The target is a YchJ family protein from Pedobacter chitinilyticus.

Target sequence: MICSCSSGKPYAQCCEVYHLKEALPQSAELLMRSRYSAYALHLIDYLWDTTHPAKRQLYNKVDMAQWARANHWLKLEIVSAKKHVVEFKAYYQKGLQQYVHHERSQFKKEKEQWYYFSGDHFH

Starting nanobody, numbered sequentially along the chain: EVQLVESGGGLVQTGGSLRLSCTASGSTDDFALMGWYRQVPGTQYELVAGIRYSGELLYEDSVKGRFTISRDNAKNTLYLQMNSLKPEDTGMYYCAGLHFFLASFSWGQGTQVTVSS

All structures and changes in binding described here were predicted by a model, and none was measured in an experiment.

## Mutant 1: S104→T

The first mutation, S104→T, added a methyl group to a serine in the nanobody's CDR3 loop that only grazed the target's Y59, S118, G119 and D120. Predicted affinity stayed about level. The threonine formed a hydrogen bond to the backbone of target G119, with no evident benefit, and the starting nanobody remained the parent sequence.

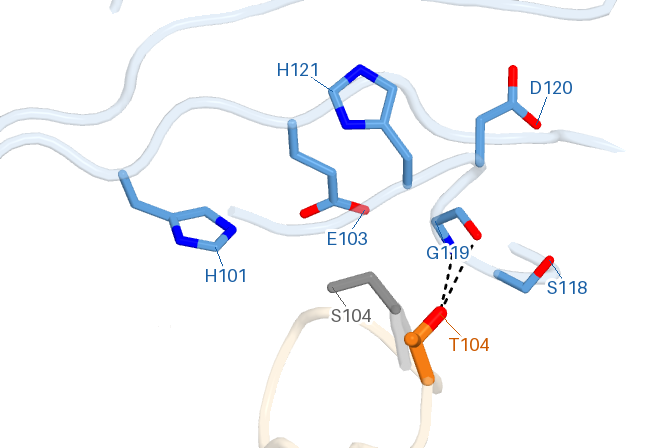
S104→T, with the old side chain in gray, the new one in orange and target residues, including S118, G119 and D120, in blue. Dashes in these pictures mark polar contacts in a single prediction; the description keeps to bonds found in a majority of the models.

## Mutant 2: F101→L and F105→Y

Two CDR3 phenylalanines changed together in F101→L and F105→Y. The first had packed into a largely aromatic pocket formed by target Y39, W67, W73, A90 and H101, while the second only brushed target L58.

The pair outperformed the start in silico and became the parent sequence. Leucine kept all of those pocket contacts except A90, and tyrosine lay lightly against target K55, L58, D120 and H121. The smaller leucine may have fitted more comfortably, though this mutant alone could not separate the two effects.

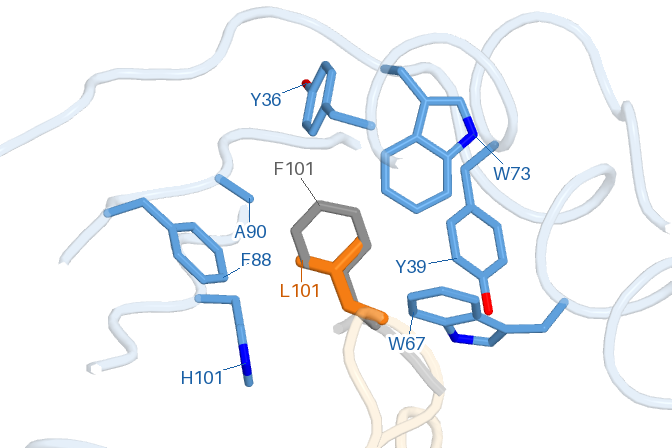
F101→L among target Y39, W67, W73, A90 and H101.

## Mutant 3: L98→Y and S104→K

L98→Y replaced a CDR3 leucine resting on target L58 and Y59, and S104→K replaced a serine that in this parent hydrogen-bonded to target E103. Predicted affinity fell, and both were dropped.

The new contacts looked attractive: tyrosine kept the packing and added a hydrogen bond to target Y59, while lysine formed a salt bridge with target E103. Other hydrogen bonds appeared too, but binder L102 lost its packing against target Y116. That loss may have outweighed the polar gains.

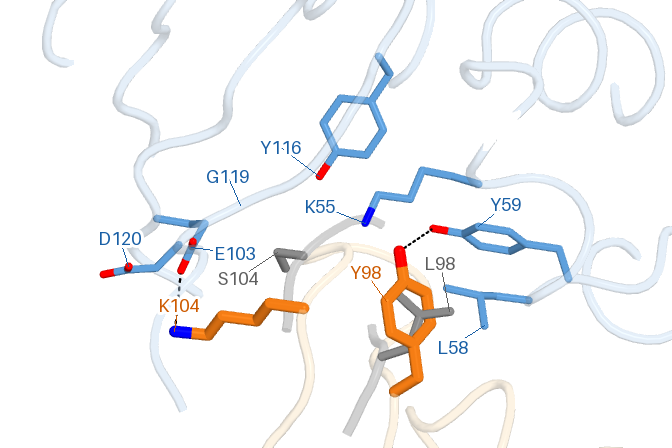
L98→Y and S104→K beside target L58, Y59, E103 and Y116.

## Mutant 4: A103→F

The CDR3 alanine replaced in A103→F sat against target Y59 and Y116, with a backbone hydrogen bond to the former. By the model, this mutant was about as likely to bind as the parent sequence, which was retained. The ring touched both tyrosines and reached target R35 and T51, suggesting that there was room for bulk here but little reward for it.

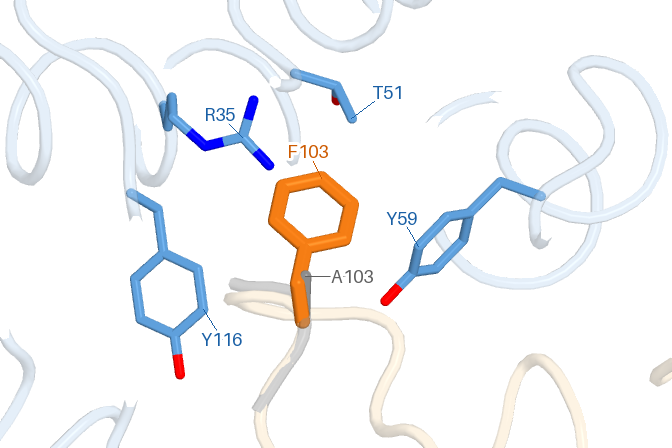
A103→F with target R35, T51, Y59 and Y116.

## Mutant 5: F100→L and Y105→M

This mutant combined F100→L and Y105→M in CDR3. The phenylalanine had lain against D63, M64 and W67 on a target helix, its backbone hydrogen-bonded to target Y39. The tyrosine had only skimmed target K55, L58, D120 and H121.

The pair was predicted to weaken binding greatly and was discarded. The model could not place the nanobody with confidence, leaving no new contacts to interpret. Loss of the well-packed phenylalanine ring is a plausible cause, but the two mutations were not separated.

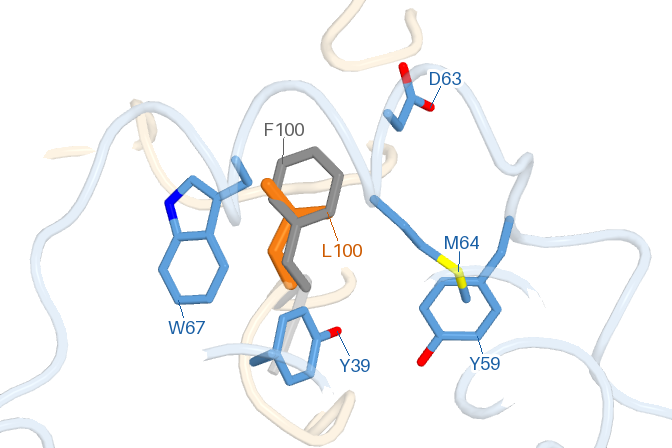
F100→L near target Y39, Y59, D63, M64 and W67.

## Mutant 6: R52→F

In CDR2, R52→F removed an arginine that hydrogen-bonded to the backbone of target Q57, L58 and Y59. The mutant underperformed in silico and was set aside.

Phenylalanine settled against target Y59 and N60, while binder L102 lost its packing with target Y116. Arginine can donate hydrogen bonds to several backbone carbonyls at once, and a nonpolar ring probably made a poor substitute.

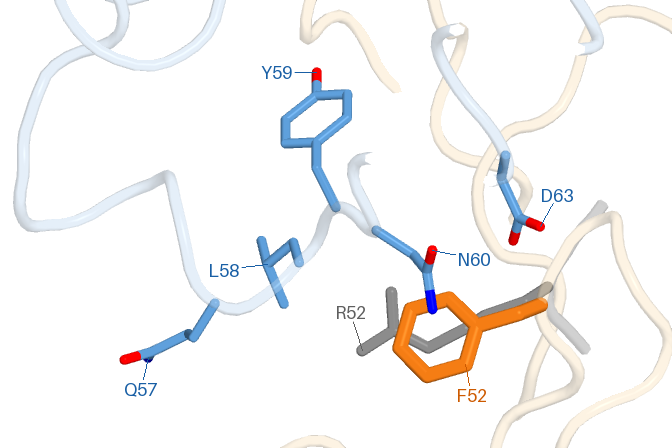
R52→F alongside target Q57, L58, Y59 and N60.

## Mutant 7: L102→V

L102→V shortened a CDR3 residue that contacted target M32, F88, E103 and Y116 and made a backbone hydrogen bond to the last of these. Predicted affinity rose, making this the new parent sequence.

Valine kept the hydrophobic partners M32, F88 and Y116 on the target, but gave up the glutamate contact and the hydrogen bond. Elsewhere, binder S54 gained a hydrogen bond to target D63. A compact side chain may have covered the greasy patch without pressing against a charged neighbor.

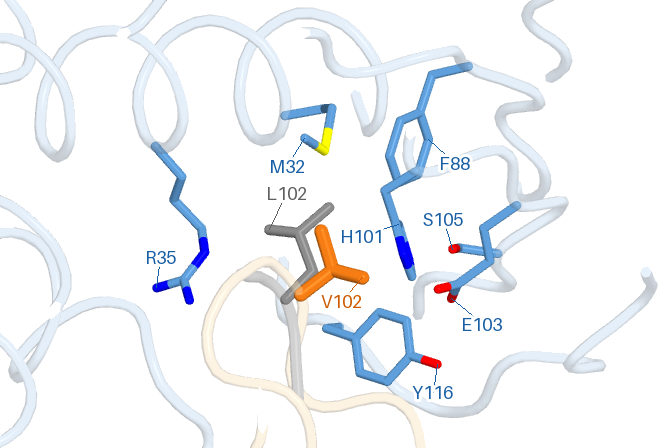
L102→V with target M32, F88, E103 and Y116.

## Mutant 8: H99→Y

Next came H99→Y, at a CDR3 histidine that leaned on target H101 and hydrogen-bonded through its backbone to target Y59. The mutation was predicted to strengthen binding and was carried forward. Tyrosine made the same contacts, so they do not explain the gain, although its larger ring might have packed more snugly.

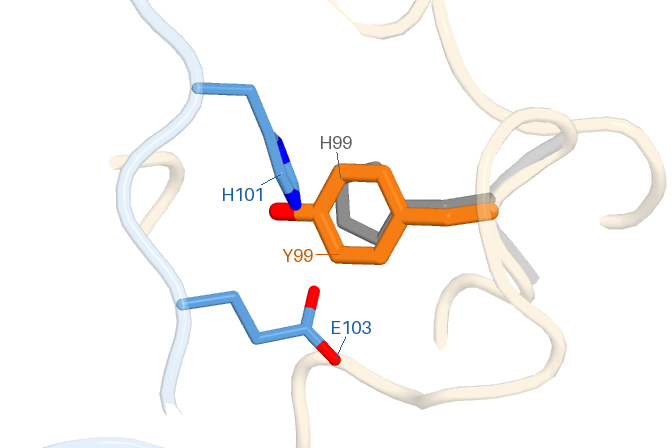
H99→Y next to target H101 and E103.

## Mutant 9: L98→Y

L98→Y returned on its own, again replacing the CDR3 leucine that lay against target L58 and Y59. Predicted affinity fell sharply, and leucine stayed.

As before, tyrosine kept both contacts and added a hydrogen bond to target Y59, so the contacts offer no clear cause. The rigid ring may have been too bulky for the site. It could also have contributed to the decline in mutant 3, though that had a different parent sequence.

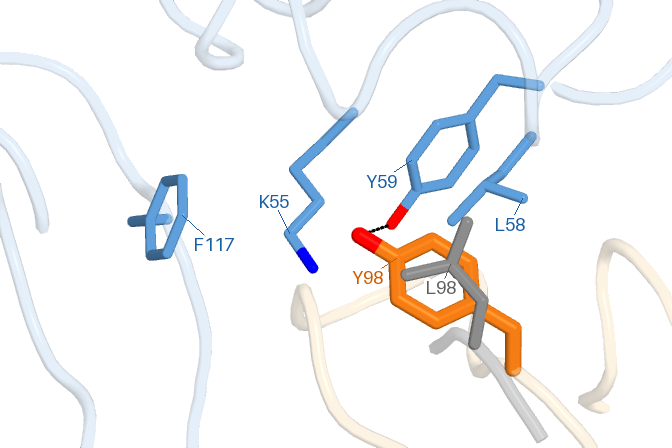
L98→Y near target K55, L58, Y59 and F117.

## Mutant 10: L101→N

L101→N put a polar amide of similar size in place of the CDR3 leucine nestled among target Y39, W67, W73 and H101. The model found the mutant far less likely to bind, and it was not kept.

Asparagine hydrogen-bonded to target H101 and still touched W67, but lost Y39 and W73. Binder D30 also lost its hydrogen bond to target Y92, and binder V102 its packing on target Y116. One new hydrogen bond probably could not repay the cost of burying an amide among aromatic rings.

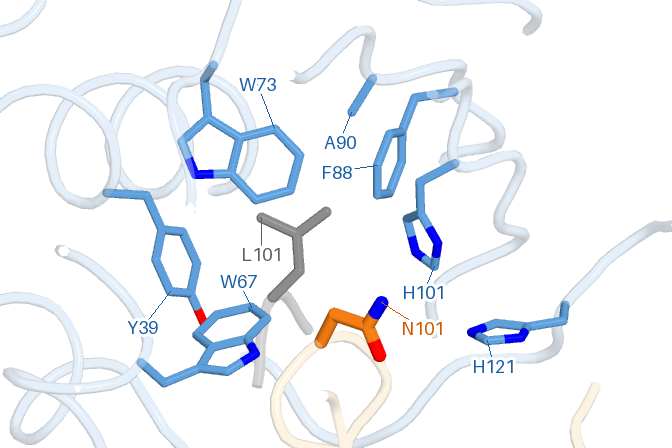
L101→N among target Y39, W67, W73 and H101.

## Mutant 11: A103→P

A103→P changed the CDR3 alanine, which by now rested on target K55 and made a backbone hydrogen bond to it. This mutant outperformed the parent sequence in silico and took its place.

Proline preserved both interactions and added packing against target Y59 and Y116. Binder L101 also reached target A90, and binder S104 gained a hydrogen bond to target H121. Since phenylalanine had touched the same tyrosines without benefit, proline's advantage may have come from holding the loop's backbone in a suitable shape.

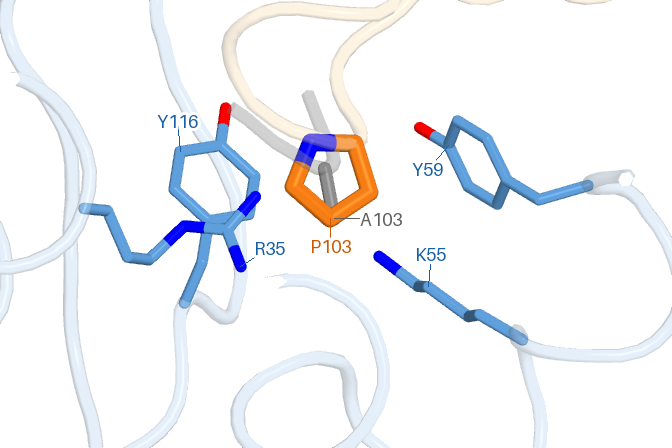
A103→P with target R35, K55, Y59 and Y116.

## Mutant 12: D29→M and Y105→M

D29→M in CDR1 was paired with Y105→M in CDR3. Both old residues made hydrogen bonds through their backbones, the aspartate to target W67 and the tyrosine to target H121. Together the mutations were predicted to weaken binding, and neither was adopted.

Binder M105 kept its backbone bond, but M29 lost its own and only grazed target Y92 and Y99. Next door, binder D30 lost its hydrogen bonds to target W67 and Y92, along with its packing on the latter. Disturbance of CDR1 is a reasonable explanation, though a cost at position 105 cannot be excluded.

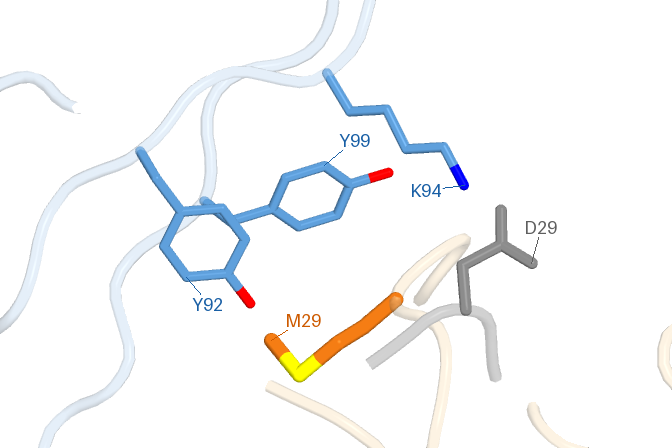
D29→M beside target Y92, K94 and Y99.

## Mutant 13: L33→M

L33→M swapped a CDR1 leucine touching target L58 for a more flexible hydrophobic residue. Predicted affinity was essentially unchanged, and the parent sequence stood. Methionine made the same contact, while binder Y53 slipped off target Q66. Either side chain seemed able to serve this small nonpolar patch.

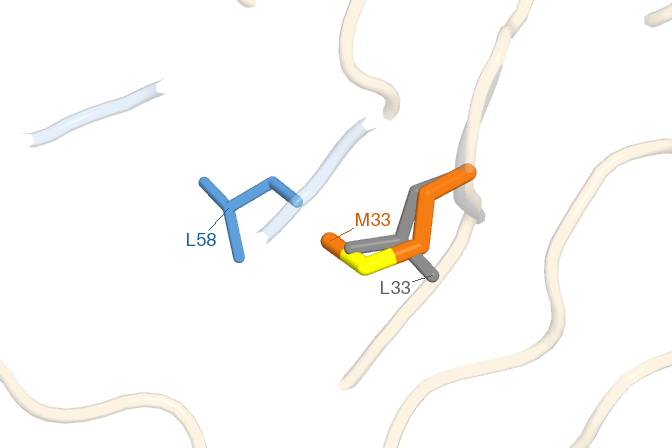
L33→M next to target L58.

## Mutant 14: L101→F

L101→F restored the original CDR3 phenylalanine. The leucine it replaced was surrounded by target W67, W73, F88, A90 and H101, with a backbone hydrogen bond to target R35. The reversion underperformed by a wide margin in silico and was rejected.

The ring touched more of the target, adding M32, Y36 and Y39, but the bond to R35 vanished. Binder F100 also lost its packing on target Y59, and binder P103 its backbone bond to target K55. The larger residue may have pushed its neighbors out of position, which would fit with leucine having helped in mutant 2.

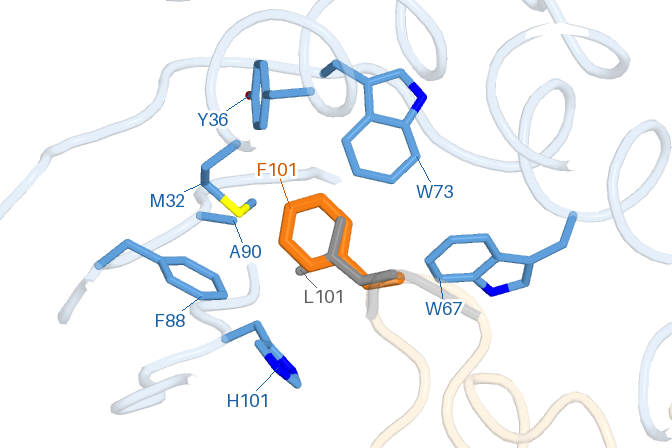
L101→F among target M32, Y36, W67, W73, F88 and H101.

## Mutant 15: P103→N

P103→N replaced the CDR3 proline that packed against target K55, Y59 and Y116. The result was less likely to bind, by the model, so proline remained.

Asparagine kept the backbone hydrogen bond to target K55 but no longer packed against that residue. It still touched both target tyrosines and added a hydrogen bond to Y59, while binder L101 traded target A90 for Y39. Losing proline's restraint on the loop probably cost more than the new bond returned.

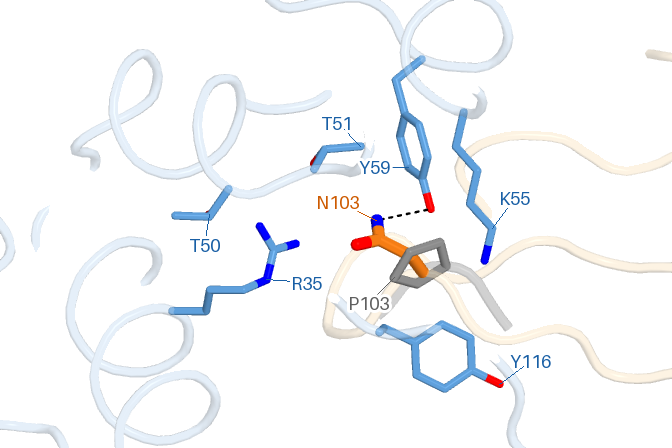
P103→N with target K55, Y59 and Y116.

## Mutant 16: L101→R

L101→R introduced a long, charged side chain where the CDR3 leucine met target W67, W73, F88, A90 and H101. Predicted affinity dropped steeply, and the parent sequence was kept.

Arginine reached target Y92 but lost F88, A90 and the backbone bond to R35. Binder V102 picked up contacts, while in CDR1, D29 lost its backbone bond to target W67 and D30 its packing on target W67 and Y92. The pocket was probably ill suited to both the length and the charge.

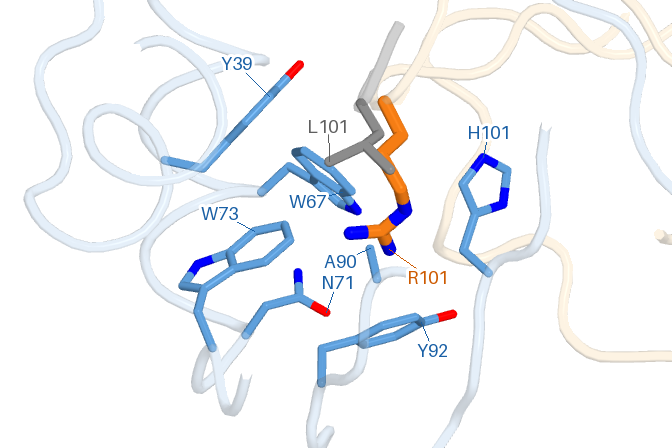
L101→R among target W67, W73, A90, Y92 and H101.

## What the predictions favor

The best design was mutant 11, which carried H99→Y, F101→L, L102→V, A103→P and F105→Y, all in CDR3. It far outperformed the starting nanobody in silico, and its interface was modelled with confidence.

Final sequence: EVQLVESGGGLVQTGGSLRLSCTASGSTDDFALMGWYRQVPGTQYELVAGIRYSGELLYEDSVKGRFTISRDNAKNTLYLQMNSLKPEDTGMYYCAGLYFLVPSYSWGQGTQVTVSS

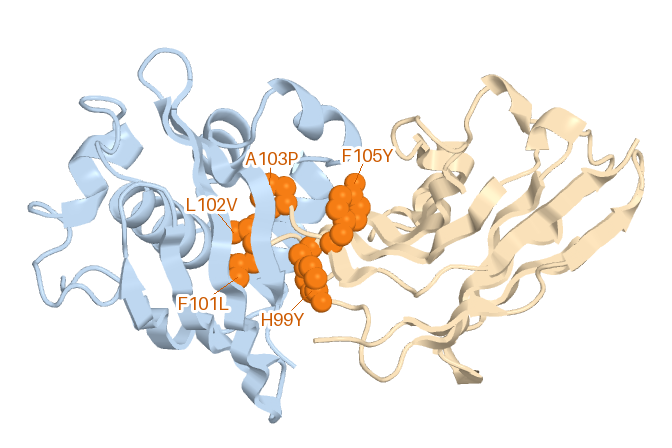
The final complex, with the target in pale blue, the nanobody in pale orange and the side chains that differ from the start as orange spheres.

Against this target, the predictions favor a hydrophobic CDR3 with closely fitted side chains. Binder position 101 did best with leucine in the pocket lined by target W67, W73, F88, A90 and H101. Valine suited position 102, against target M32, F88 and Y116, and proline suited 103, against target K55, Y59 and Y116. The model also preferred leucine at 98 and tyrosine at 99. Phenylalanine at 100 and tyrosine at 105 are sensible to retain, although they were only ever changed alongside other residues.

Polar contacts around that core also appear worth preserving. Binder R52 hydrogen-bonded to the backbone of target Q57 and L58. On less direct evidence, so did the CDR1 aspartates matter, with D29 bonding to target W67 and D30 engaging target W67, Y92 and K94.

The predictions argue against an aromatic, polar or charged replacement at binder position 101, tyrosine at 98, asparagine at 103 and phenylalanine at 52. They also caution against choosing a mutation just because it adds contacts: several mutants gained hydrogen bonds or packing while predicted affinity fell.